The target was axonemal dynein light chain 4 from Nematocida, or possibly one domain of it. Its site spanned a helix rich in charged residues, neighboring strands with hydrophobic side chains, and the loops around them.

The target sequence: MADPGTADELQDKKIEVLIKDVPEDVQTEVADICMAAPNIGDYRKYSKLIRDTLDSKFGKGWNVIMGESFAGSCSVAKNGILQIRITGTLILVFKSCSIIKESTK

The starting design, an 82-residue minibinder: SSIKEEIKKIFEPYGLTVEDKEDALYLSKGDKPVAIIFLDEDGKLHIEVYRKNGTKLYVDGPISEENFEMVAKAVEEFLEEQ

The two are predicted to dock like this:
Amino acid sequence: MADPGTADELQDKKIEVLIKDVPEDVQTEVADICMAAPNIGDYRKYSKLIRDTLDSKFGKGWNVIMGESFAGSCSVAKNGILQIRITGTLILVFKSCSIIKESTK
Amino acid sequence: SSIKEEIKKIFEPYGLTVEDKEDALYLSKGDKPVAIIFLDEDGKLHIEVYRKNGTKLYVDGPISEENFEMVAKAVEEFLEEQ
Repeated sequence: MADPGTADELQDKKIEVLIKDVPEDVQTEVADICMAAPNIGDYRKYSKLIRDTLDSKFGKGWNVIMGESFAGSCSVAKNGILQIRITGTLILVFKSCSIIKESTK
Repeated sequence: SSIKEEIKKIFEPYGLTVEDKEDALYLSKGDKPVAIIFLDEDGKLHIEVYRKNGTKLYVDGPISEENFEMVAKAVEEFLEEQ
């Protein structure tokens, strides 16, 4: 096997849970995606991946918000919220109660 | 009514100009860019909100009132920081 420290360094990531008000299965899925990500700082990729995965596994309507800092925390989350920090990235996840449109055509 | 018209209706009360370019909506206040909204083939939203340090906040979710309220709040906080 390979040398070194690169894969092991990625496995040394630590997730800090700031707010947890979602089912454990949801939290575990988000954590698994974050721990497997080689570069969680690719926010466009991972916000979409997390949203799509949660929609697929736990029903539609999931919102994912990612960035290095943001002030909005949870004022509009009505069905529960997960907020975590990993390697300087904040991730906010919640499920919408009402959907204006699922598909446009 | 198109989804772009619904998005304009939601964000214009926050004092934002909404400009429709090449399948993306550009939100601004005066000459300051504030946000970019994309629609994918499945009708799901991708929103990028500018932050004062040159980074962006990335939002992926359905077309929903809760999602738009969260984004609008983040935009208001960004504008107040200016």

All structures and outcomes here came from prediction rather than measurement, and real binding may differ. Each round mutated the parent, meaning the best binder up to that point.

The first round put tyrosine in place of Lys44 and isoleucine in place of Ala74. The lysine had formed salt bridges with target Asp52 and Asp55 but lay against the like-charged Arg51, while the alanine had no steady contact. Predicted affinity increased, and this design became the parent. Tyr44 packed on target Arg51 and hydrogen-bonded to Asp55, and Ile74 reached target Ile65. Relief of repulsion, added hydrophobic packing or both could explain the gain.

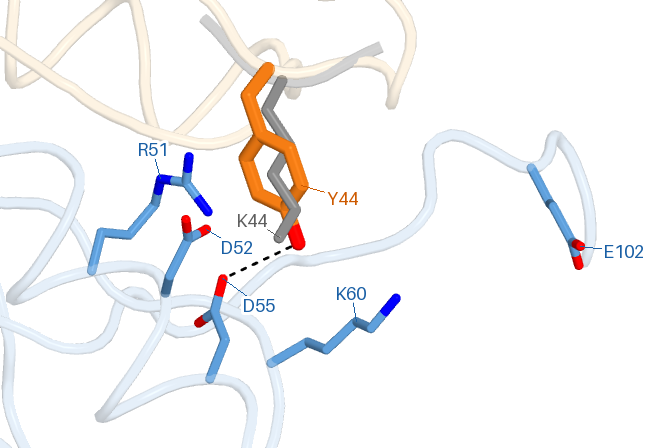
Tyrosine in place of Lys44 near target Arg51, Asp52 and Asp55, with the old side chain gray, the new one orange and target residues blue. Each close-up shows one of several predicted models, with close polar atoms joined by dashes; only those that persist from model to model count as bonds in the text.

Round two introduced asparagine in place of Lys56, tryptophan in place of Val59 and tyrosine in place of Gly61. The valine had packed on target Ile65, and the others only grazed the target. The variant was predicted to bind far worse. It could not be placed reliably, perhaps because the large rings crowded a strand that lay close against the target.

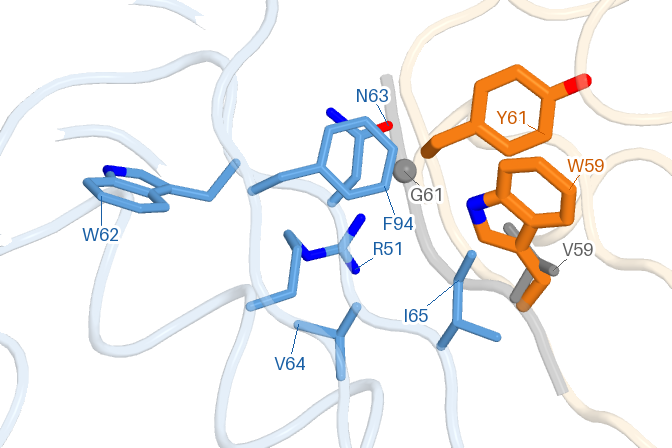
Tryptophan in place of Val59 and tyrosine in place of Gly61, near target Trp62, Asn63 and Ile65.

Next came serine in place of Asp60. The aspartate had packed on target Ser47, Lys48 and Arg51, formed a salt bridge with that arginine, and paired its backbone with Val64. The mutation was computed to be unfavorable. Serine kept the backbone pairing and hydrogen-bonded to target Arg51, but probably offered too little to replace the packing and salt bridge.

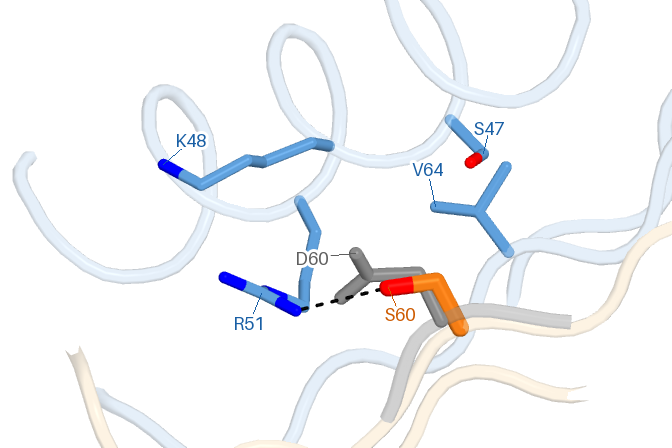
Serine in place of Asp60, beside target Ser47, Lys48, Arg51 and Val64.

Round four tried glutamine in place of Asp60, methionine in place of Val59 and tyrosine in place of the binder's own Arg51, which had brushed target Ser69 and Phe70. Predicted affinity was essentially unchanged, and the parent stayed. Tyr51 made no lasting contact, and Met59 still met target Ile65. Gln60 kept the aspartate's packing and hydrogen-bonded to target Ser47 and Arg51, suggesting that a neutral polar residue with enough reach could serve here.

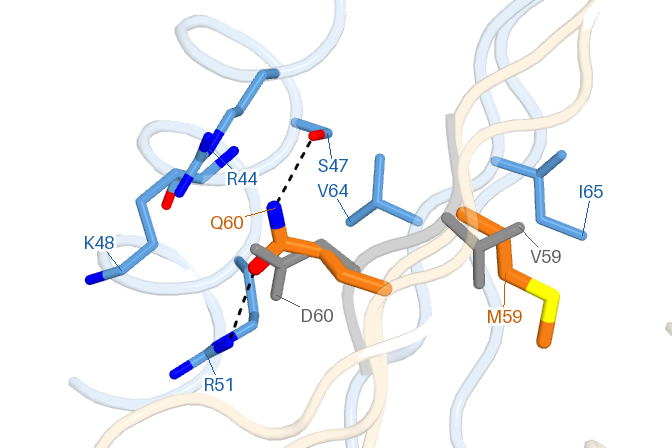
Glutamine in place of Asp60 and methionine in place of Val59, near target Ser47, Arg51 and Ile65.

Round five combined serine in place of Asp60 with alanine in place of both His46 and Ile74. The histidine had only skimmed target Arg51, whereas the isoleucine had rested on Ile65. Together they were predicted to diminish binding. Neither alanine held a contact, and Ser60 again lost the salt bridge and packing, which alone may have accounted for the decline.

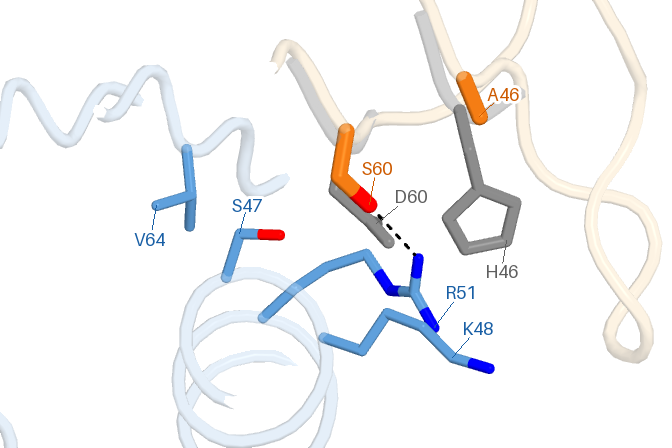
Serine in place of Asp60 and alanine in place of His46, near target Lys48 and Arg51.

Round six brought alanine in place of Glu48, aspartate in place of Glu66 and methionine in place of Phe78. Respectively, these had formed a salt bridge with target Arg44, grazed the loop around Ser98, and packed on Phe70. Predicted affinity decreased sharply. Asp66 hydrogen-bonded to the backbone of target Cys97, but the salt bridge and aromatic packing disappeared, a likely combined cost.

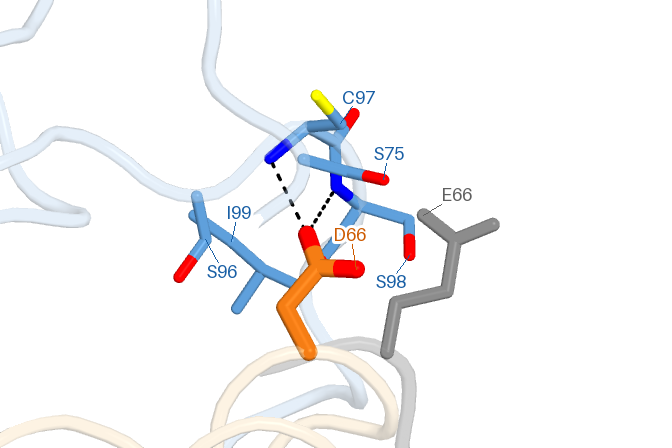
Aspartate in place of Glu66, by target Ser96, Cys97 and Ser98.

The seventh round placed arginine at both Leu57 and Glu65. The leucine had sat against target Ile65 and Phe70, while the glutamate had no stable partner. This pair was computed to be highly unfavorable. No dependable complex emerged, plausibly because a charge had been forced onto a hydrophobic patch.

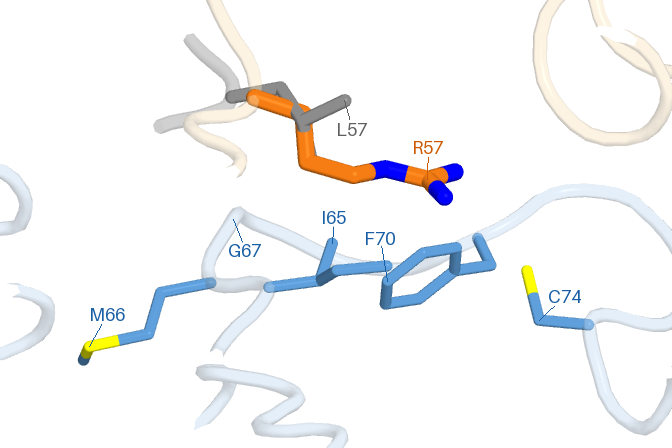
Arginine in place of Leu57, near target Ile65 and Phe70.

Round eight used asparagine in place of Tyr44, glutamate in place of His46 and alanine in place of Ile74. The outgoing residues had touched target Arg51 and Asp55, Arg51 faintly, and Ile65, respectively. The design was predicted to bind much worse. Glu46 took over the salt bridge to target Arg44 from binder Glu48, and Asn44 still touched target Arg51. Losing the Asp55 hydrogen bond and the Ile65 packing may explain the drop.

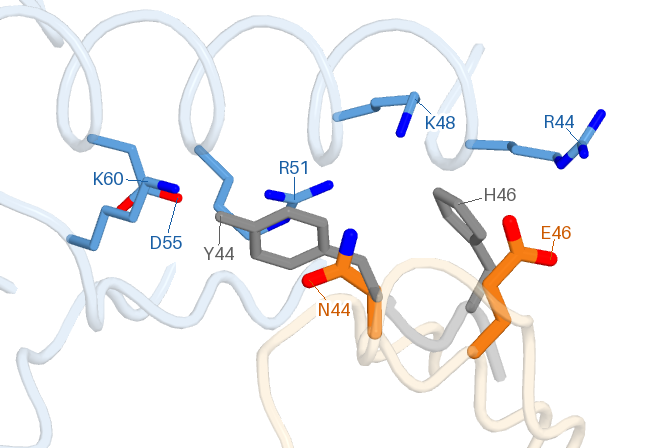
Asparagine in place of Tyr44 and glutamate in place of His46, near target Arg44, Arg51 and Asp55.

In round nine, arginine went in place of both His46 and Asp60, and lysine in place of Ile74. The first two had faced target Arg51, and the third Ile65. Predicted affinity fell steeply. The binder's position became uncertain, as might follow from pushing positive charges toward a positive helix and a nonpolar surface.

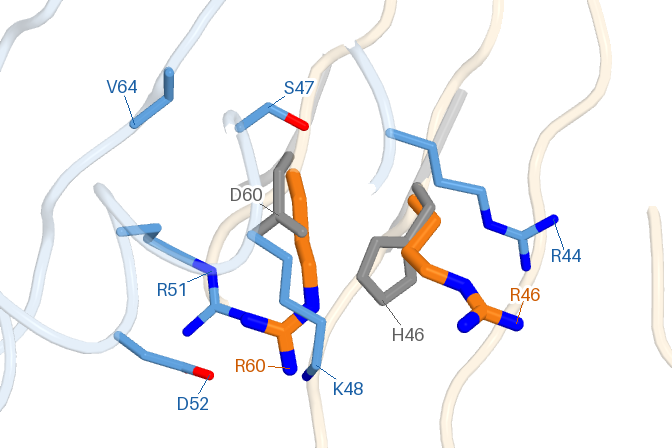
Arginine in place of Asp60 and His46, laid onto the parent's pose near target Arg44, Lys48 and Arg51.

Round ten put aspartate in place of both Tyr44 and Leu57, and alanine in place of Glu81. The tyrosine had engaged target Arg51 and Asp55, the leucine Ile65 and Phe70, and the glutamate had scarcely reached Ala71. These mutations were predicted to diminish binding greatly. No trustworthy pose was found; Asp44 may have repelled target Asp55, and Asp57 again brought charge to the hydrophobic patch.

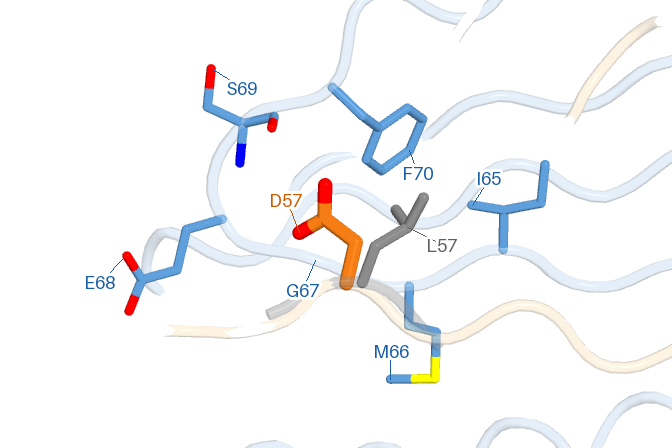
Aspartate in place of Leu57, near target Ile65 and Phe70.

Round eleven tested methionine in place of Tyr58 and valine in place of Met70. The tyrosine had packed on target Tyr43 and Arg44 and paired its backbone with Met66, while Met70 touched target Phe94. The result was computed to be unfavorable. Val70 met target Ile65 and Phe94. Met58 kept its other contacts but lost target Arg44, which may prefer a flat ring.

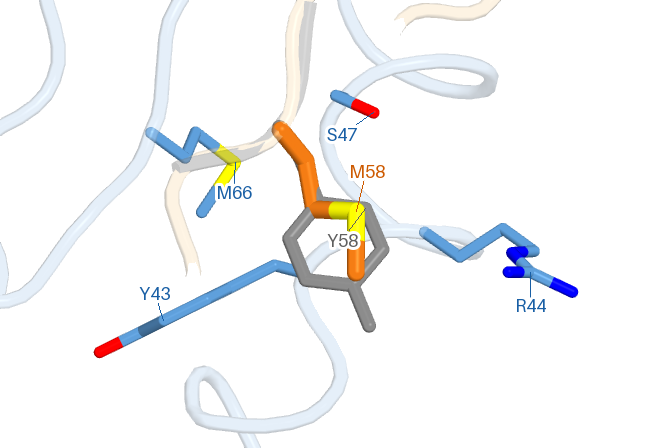
Methionine in place of Tyr58, beside target Tyr43, Arg44 and Met66.

Then came glycine in place of Tyr44 and lysine in place of Phe78, exchanging the rings that lay on target Arg51 and Phe70. Predicted affinity decreased. Neither replacement held on to the target, and binder Leu57 slipped off target Ile65, so reduced packing was the probable cause.

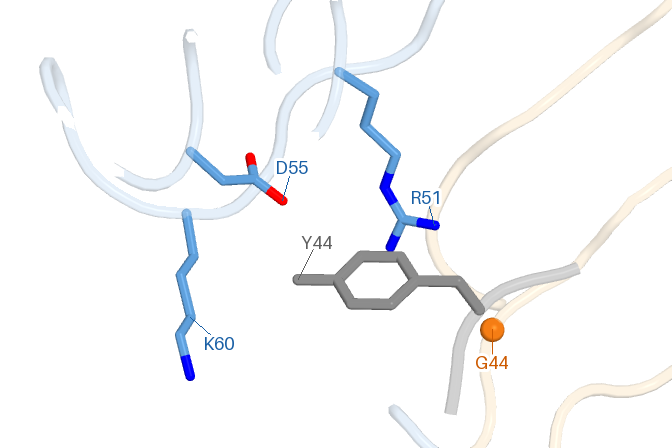
Glycine in place of Tyr44, near target Arg51 and Asp55.

Round thirteen set arginine in place of both Tyr58, which had lain on target Tyr43 and Arg44, and Glu66, which had skirted the Ser98 loop. The variant was predicted to bind far worse. Its placement was unresolved, though repulsion between Arg58 and target Arg44 was one possible reason.

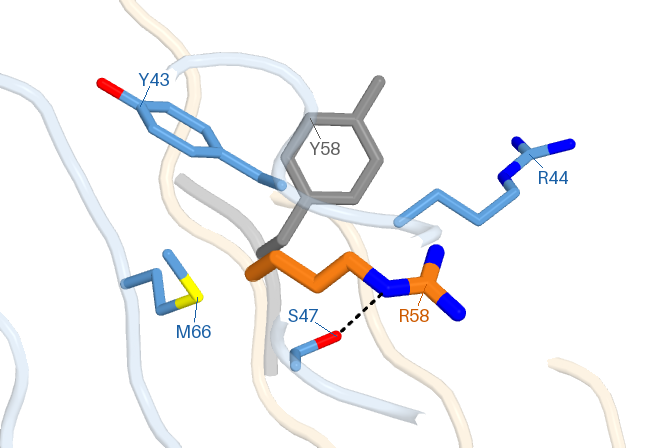
Arginine in place of Tyr58, beside target Tyr43 and Arg44.

Round fourteen made one mutation, leucine in place of Asn67, whose side chain had hydrogen-bonded to target Ser96. It was predicted to boost binding greatly, and the design became the parent. Leu67 packed on target Asn63, while binder Ile63 and Tyr44 gained contacts with the target's C-terminal tail. A nonpolar side chain probably cost less to bury here than an amide, and may have helped the tail settle.

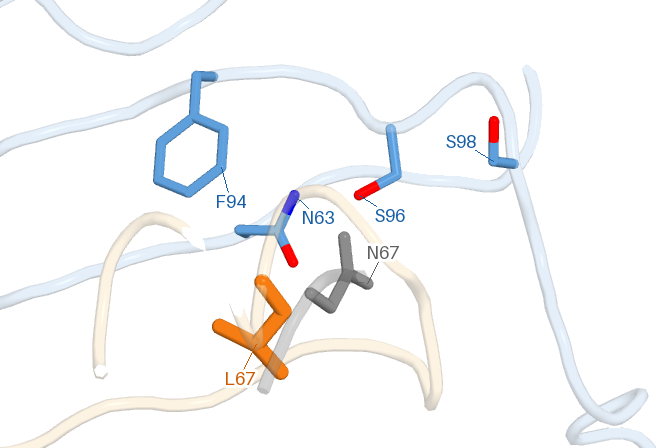
Leucine in place of Asn67, among target Asn63, Phe94 and Ser96.

Round fifteen put asparagine in place of both Tyr44 and Leu67, and glutamate in place of His46. The tyrosine had contacted target Arg51, Asp55 and Ser103, the leucine Asn63, and the histidine had just brushed Arg44. Predicted affinity decreased markedly. Asn67 hydrogen-bonded to target Asn63 and Ser96, and Glu46 formed a salt bridge with target Arg44, but Asn44 kept only target Arg51. The new polar bonds apparently could not make up for the leucine and tyrosine.

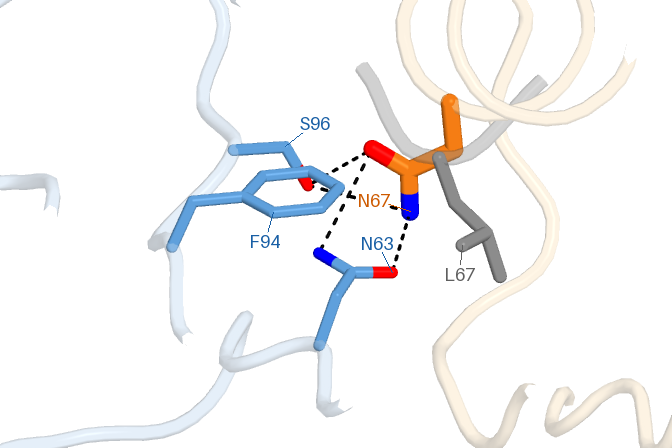
Asparagine in place of Leu67, among target Asn63, Phe94 and Ser96.

Round sixteen tried isoleucine in place of Glu66 and valine in place of Met70. In this parent, the glutamate hydrogen-bonded to target Cys97 and Ser98, and the methionine packed on Val76, Leu92 and Phe94. The combination was computed to be strongly unfavorable. Ile66 shifted to target Val76, and Val70 gained Ile65 but lost Leu92. The missing loop hydrogen bonds and valine's shorter reach may both have mattered.

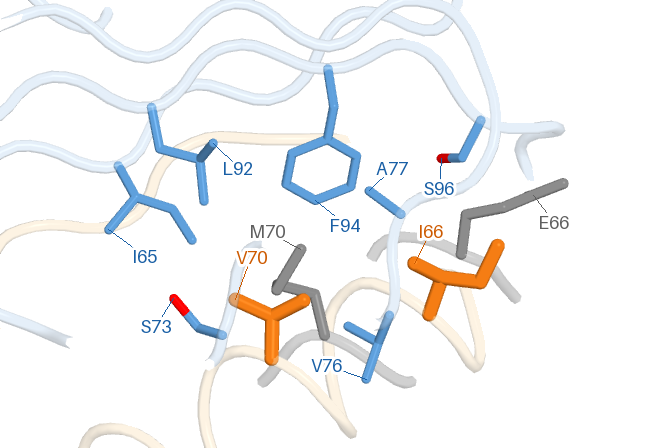
Valine in place of Met70 and isoleucine in place of Glu66, near target Val76, Leu92 and Phe94.

Round seventeen changed only the loop-binding glutamate, with arginine in place of Glu66. The design was predicted to bind worse. Arg66 turned toward target Phe94 and the backbone of Asn79, suggesting that the loop was better served by a hydrogen-bond acceptor.

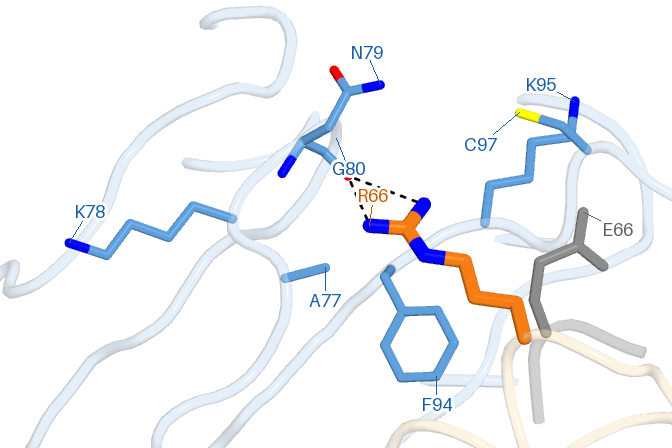
Arginine in place of Glu66, near target Asn79, Phe94 and Cys97.

Round eighteen introduced tyrosine in place of both Glu6 and Glu77, and glutamine in place of Glu69. Glu6 had no steady contact, Glu77 grazed target Ala71 through Ser73, and Glu69 barely met target Lys78. Predicted affinity increased, and all three were kept. Tyr6 packed on target Ile100 and Gln69 on Val76, while Tyr77 found no firm partner. The added packing may have helped, though no single mutation could be credited.

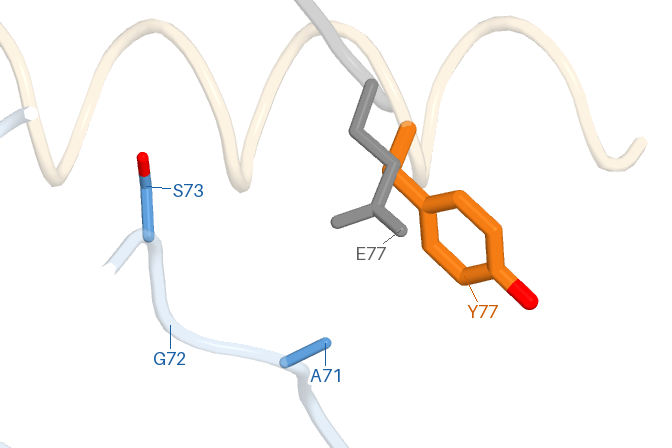
Tyrosine in place of Glu77, near target Ala71, Gly72 and Ser73.

That design was the best overall, with a confidently modelled interface and much higher predicted affinity than the start. It carried forward Tyr6, Tyr44, Leu67, Gln69, Ile74 and Tyr77.

Its sequence: SSIKEYIKKIFEPYGLTVEDKEDALYLSKGDKPVAIIFLDEDGYLHIEVYRKNGTKLYVDGPISEELFQMVAKIVEYFLEEQ

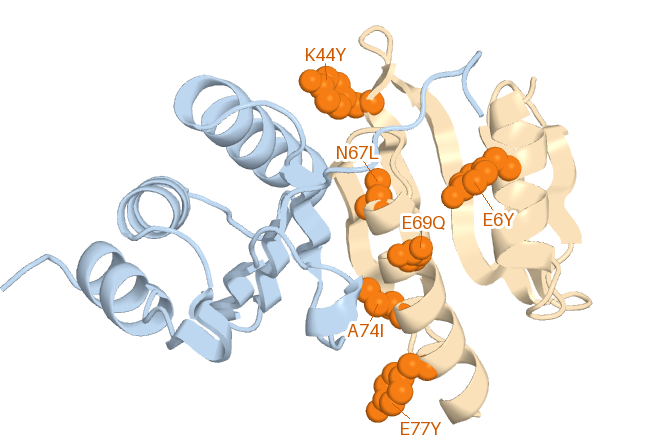
The whole final complex, with the target pale blue, the binder pale orange and side chains that differ from the start as orange spheres.

So what did this target want? The predictions favored a binder strand pairing with target Val64 and Met66 through positions 60 and 58. Binder position 60 suited aspartate, or perhaps glutamine, facing target Arg51, and tyrosines at 44 and 58 lay on the helix's arginines. Hydrophobic binder residues at 57, 59, 74 and 78 covered target Ile65 and Phe70, with Met70 reaching Leu92 and Phe94. The clearest single-site evidence supported leucine at binder position 67 and a glutamate at 66 to hold the Cys97–Ser98 loop.

The predictions disfavored shrinking binder position 60 to serine or putting arginine at 66. With less certainty, since those mutations came in groups, they also argued against removing the contacting aromatic rings, crowding the paired strand, adding positive charge opposite the target's basic helix, and placing any charge on its hydrophobic patch.